Q: What surface of the target does this binder cover?

A: The target is the THUMP domain of a probable tRNA sulfurtransferase from Acetivibrio thermocellus. The binder, a 94-residue minibinder, covers its first helix and the exposed edge of the following strand, reaching toward a second helix. All structures and binding effects here come from computed models of the complex, not from measurement.

Q: Here is the target sequence: DEALKLLSKVFGIVSVSPVWKIDSDFECIKENSVKMVKDLINREGYKTFKVETKRGNKRFPMDSPEISRQLGGYILRNVPELSVDVKNPDFILYVEVREFTYIYSEII

And here is the starting binder: SEALIERAAEILLERLMGQVRRVAAEQAERLKDEPDFDLEFSVKLITKGGKTYTLRVPATGRDLEPENMGALRRRARREIRAFVLAALRAEMSQ

How do they fit together?

A: The binder's first strand pairs with that edge through backbone hydrogen bonds, while its helices cover hydrophobic target residues such as L7, F11, V16 and W20. Each variant makes swaps in the best binder so far, the template, and is compared with it.

Q: What happens with L4I in the first helix and K44M in the first strand?

A: The predicted effect is negative, so the template stays. Binder L4 rests against target E2 and A3. Binder K44 pairs with the backbone of target S15, hydrogen-bonds to Y104 and forms a salt bridge with E106. Methionine cannot form that bridge, but the variant has no reliable pose, so the cause is uncertain.

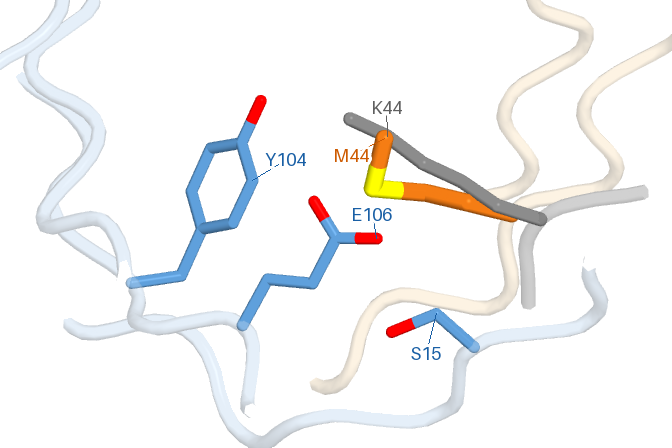
The K44M swap beside target S15, Y104 and E106, with the old side chain gray, the new one orange and target residues blue. Here and below, any dashes link polar atoms that lie close in one sampled model; the discussion ignores those that don't recur across predictions.

Q: How about I11R in the first helix with S42A in the first strand?

A: The pair is predicted to be neutral and is not kept. Arginine still touches target L4 and trades isoleucine's contact with A3 for a salt bridge to D1. Alanine preserves the hydrogen bond to target S17, which needs only the backbone.

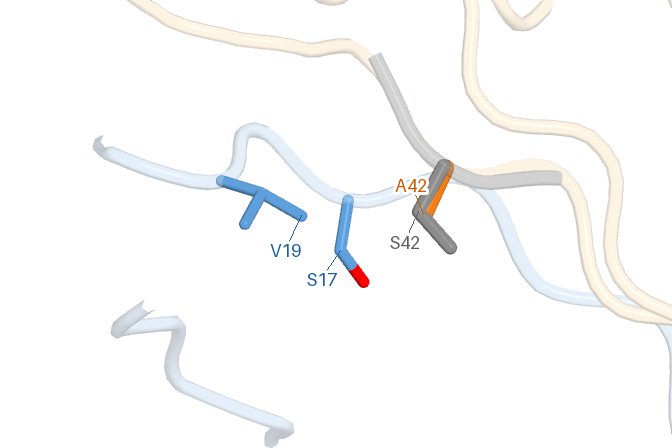
The S42A swap beside target S17 and V19.

Q: And Q27I in the first helix with K44Y?

A: Predicted affinity falls sharply. In the template, Q27 lies against target W20, and K44 offers target E106 a positive charge that tyrosine lacks. The variant cannot be placed with confidence, so neither swap can be singled out, though both variants that replace K44 fare poorly.

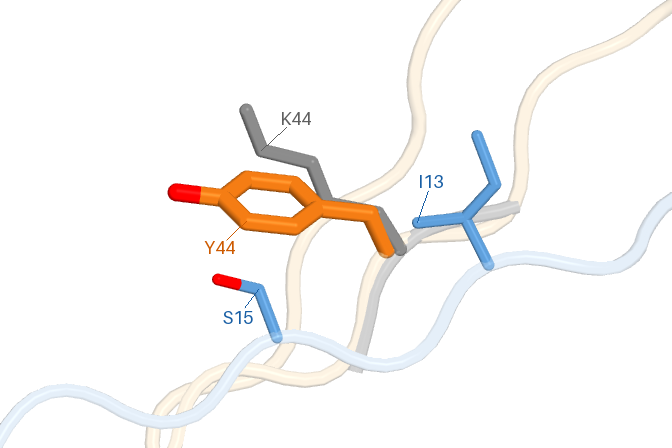
The K44Y swap near target I13 and S15, with the old binder laid onto the new pose.

Q: What does L4I do alongside D38E, at the start of the first strand?

A: This variant is predicted to bind more tightly and becomes the template. Isoleucine keeps the contacts with target E2 and A3 and adds L6. Where aspartate only touches target K21, glutamate also forms a salt bridge, plausibly through its longer reach. Either swap may contribute, and the result makes K44M the likelier culprit in the earlier pairing with L4I.

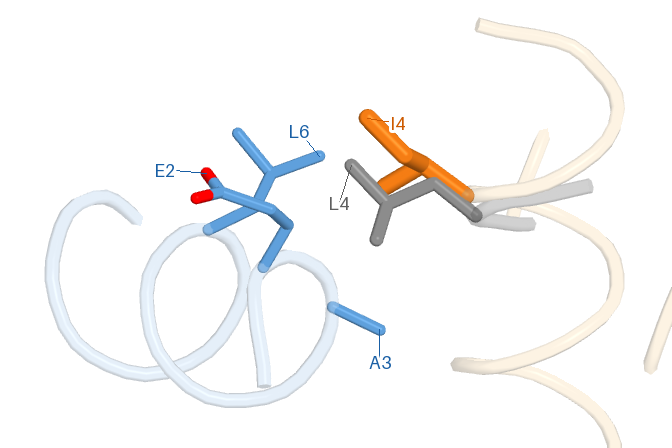
The L4I swap with target E2, A3 and L6.

Q: What about Q19M in the first helix and F41L in the first strand?

A: The predicted effect is probably negative, and neither is kept. Methionine touches target V16 as glutamine does, but leucine loses phenylalanine's contact with target P18. Binder V43 and K44 also lose touch with target V16 and Y104, respectively, so the ring may help seat the strand.

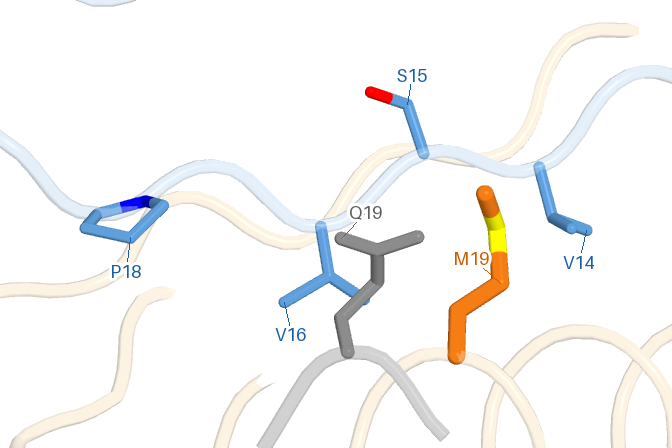
The Q19M swap among target V14, S15, V16 and P18.

Q: Suppose Q19M comes with R56Q, in the second strand?

A: Predicted affinity falls slightly. Methionine now reaches target P18 as well as V16. Binder R56 touches target V19 and forms a salt bridge with E96, whereas glutamine makes no lasting contact. That loss may outweigh any relief from removing a positive charge near target R98.

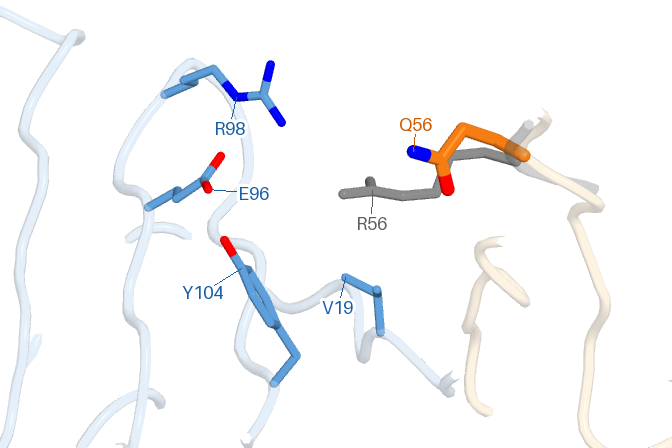
The R56Q swap with target V19, E96, R98 and Y104.

Q: How do L39F and S42A, both in the first strand, fare?

A: This variant is expected to be a much stronger binder and becomes the template. Phenylalanine lies against target W20, as leucine does, and alanine retains the backbone bond to S17. Binder Q27 and R30 gain hydrogen bonds to target D39 and N32, respectively, although binder K44 loses its bond to Y104. An aromatic ring offers tryptophan a broad surface, and S42A also appears in a neutral pair, so L39F is the likelier contributor, though no variant isolates it.

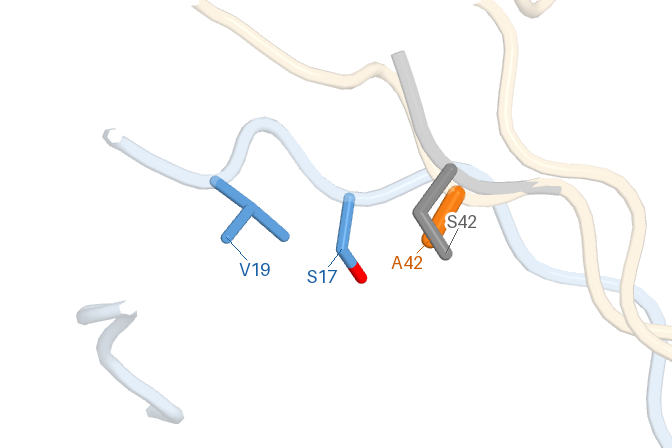
The S42A swap next to target S17 and V19.

Q: What follows from R30I in the first helix and S93N in the tail?

A: The variant is predicted to bind far more weakly. Binder R30 hydrogen-bonds to target N32 and touches K35 despite their like charges. Isoleucine instead sits against target W20 and D39, and binder Q27 loses its bond to D39. Neither residue at binder position 93 holds a target contact, which points toward R30I.

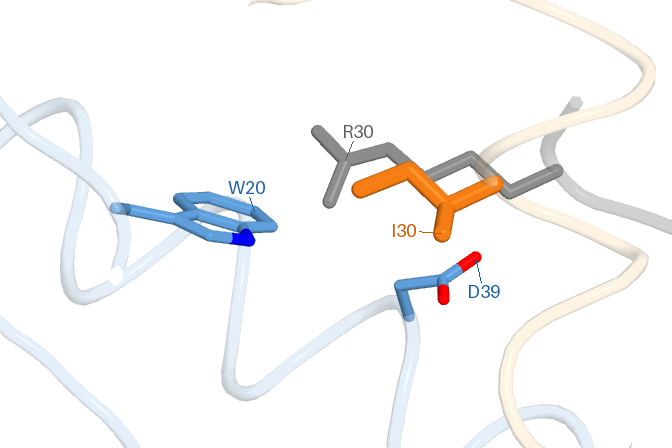
The R30I swap near target W20 and D39, with the old binder laid onto the new pose.

Q: And R30I with the loop swap E34D?

A: The predicted effect is strongly negative. Isoleucine touches target W20 but cannot replace the hydrogen bond to N32, and binder F37 loses contact with target I22. Binder position 34 has no stable partner before or after, so suspicion again falls on R30I.

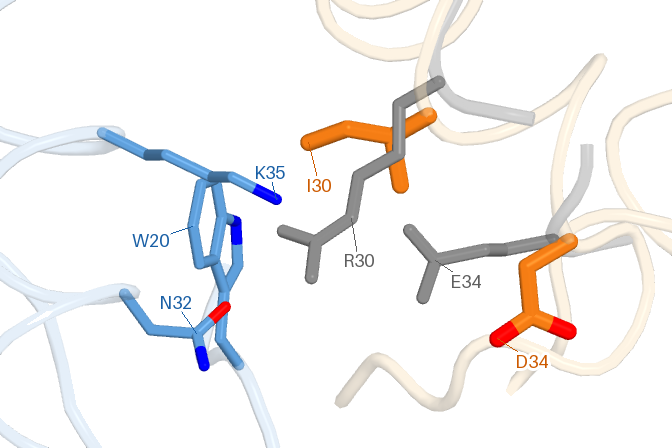
The R30I and E34D swaps with target W20, N32 and K35.

Q: What if R30I is paired with Q19M?

A: Predicted affinity falls steeply. Methionine adds target P18 to its V16 contact, and isoleucine touches target W20 and K35, but the bond to N32 is gone. Large losses with three different partner swaps suggest that a short, branched side chain is a poor substitute for the long, polar arginine.

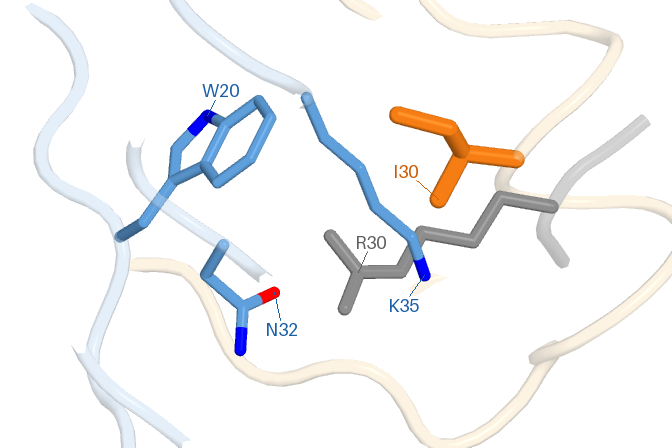
The R30I swap beside target W20, N32 and K35.

Q: How about I4Y with E91I, in the second helix?

A: The pair is predicted to be strongly deleterious. Tyrosine contacts target L6 and V10 instead of E2 and A3, and binder R7 loses its salt bridge to target D1, as though the bulky ring shifts the helix. At binder position 91, isoleucine keeps target F11 but loses V10. Either swap could be responsible.

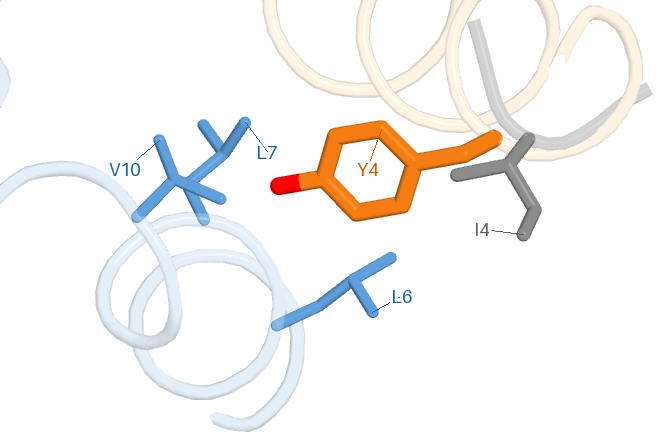
The I4Y swap near target L6, L7 and V10, with the old binder laid onto the new pose.

Q: What does Q19M do with E40L, in the first strand?

A: Predicted affinity is about unchanged, so the template stays. Leucine keeps the backbone bond to target V19 and the contact with Y102, and adds packing against V19. Methionine again reaches target P18, but binder L16 loses contact with target V16. The gains and losses may cancel.

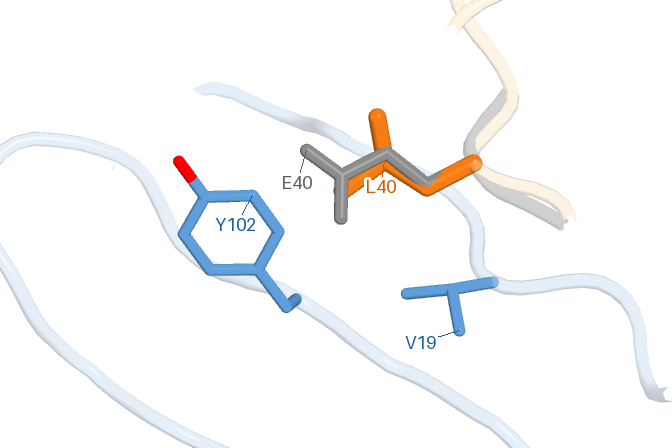
The E40L swap with target V19 and Y102.

Q: And Q19I with E38Y?

A: This is expected to be a much weaker binder. Isoleucine keeps target V16 and adds P18. Tyrosine retains the backbone bond and packing with target K21 but has no charge for the salt bridge. That may matter, although binder I4 and R7 also lose contacts and the swaps cannot be separated.

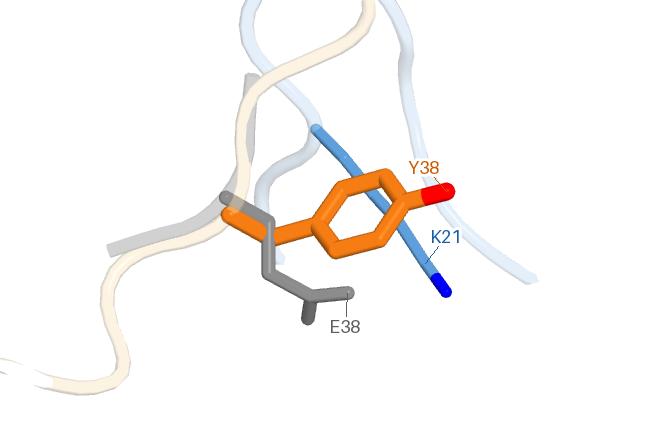
The E38Y swap beside target K21.

Q: What about R30V with A87V, in the second helix?

A: The variant is predicted to bind much more weakly. In the template, A87 only grazes target F11, while R30 bonds to target N32. No dependable pose shows what the valines do, but the outcome echoes those with isoleucine at position 30.

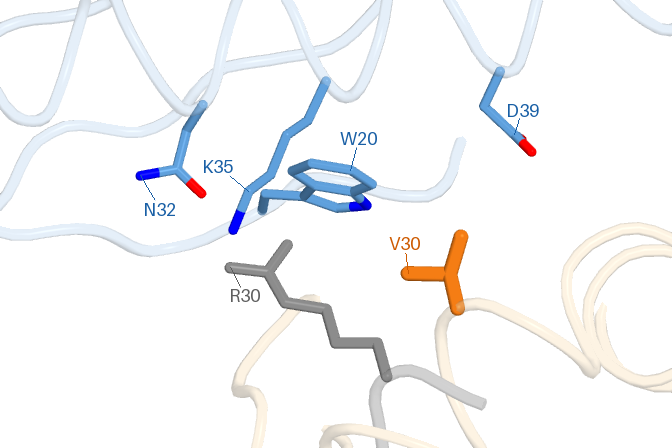
The R30V swap with target W20, N32, K35 and D39.

Q: How does I11R fare with the loop swap K32P?

A: Predicted affinity rises, and both swaps enter the template. Arginine keeps the contact with target L4 and adds a salt bridge to D1, while binder L12 gains contacts with target L7 and F11. Neither lysine nor proline at position 32 holds on to the target. Proline may stiffen the loop, but the same salt bridge appears in the neutral I11R variant, so the contacts do not settle the credit.

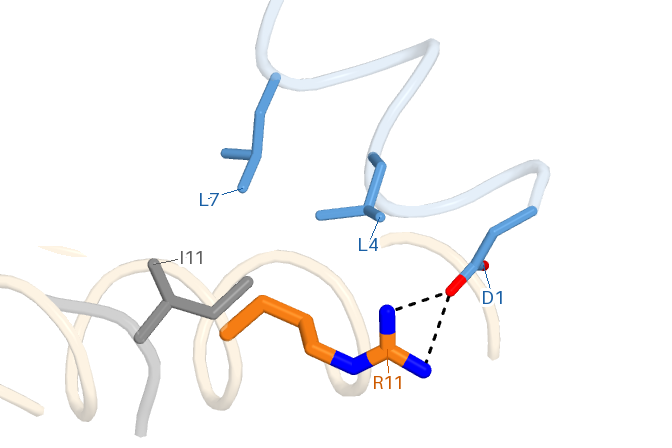
The I11R swap near target D1, L4 and L7, with the old binder laid onto the new pose.

Q: Which design is best overall?

A: The one carrying L4I, I11R, K32P, D38E, L39F and S42A. It is predicted to bind far more tightly than the start, with a confidently modelled interface. Its sequence is: SEAIIERAAERLLERLMGQVRRVAAEQAERLPDEPDFEFEFAVKLITKGGKTYTLRVPATGRDLEPENMGALRRRARREIRAFVLAALRAEMSQ

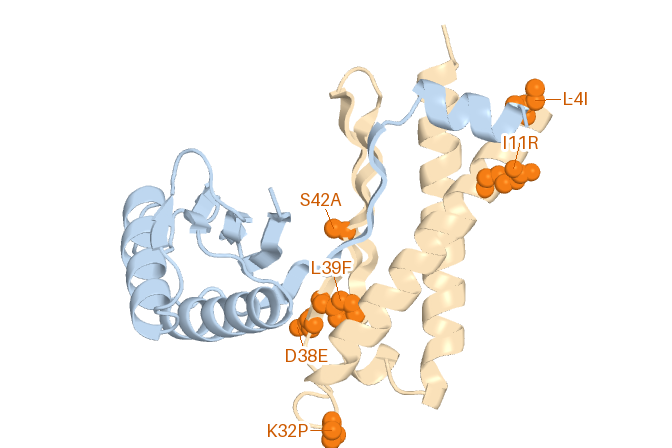
The whole final complex, with the target pale blue, the binder pale orange and side chains that differ from the start as orange spheres.

Q: So what does this target want from a binder?

A: The predictions favor a strand, binder positions 38 to 46, that pairs with the target's exposed backbone, with hydrophobic side chains alongside. Binder F39 covers target W20, binder F41 and V43 meet target V16, and binder L12, L45 and L88 gather around target F11. Alanine suffices at position 42, and isoleucine suits position 4. At the rim, the favored design matches charges: binder E38 with target K21, binder R56 with target E96, and binder R11 with target D1.

The clearest thing to avoid is a short, branched hydrophobic residue in place of binder R30. Its bond to target N32 may not be the whole reason, since in the final model it lies against W20 without that bond. With less certainty, because the swaps come in pairs, the predictions also disfavor tyrosine at binder positions 4 and 38, shrinking F41, and removing the charge from K44 or R56. A hydrophobic residue at position 19 often adds a contact, yet no variant carrying one improves predicted binding.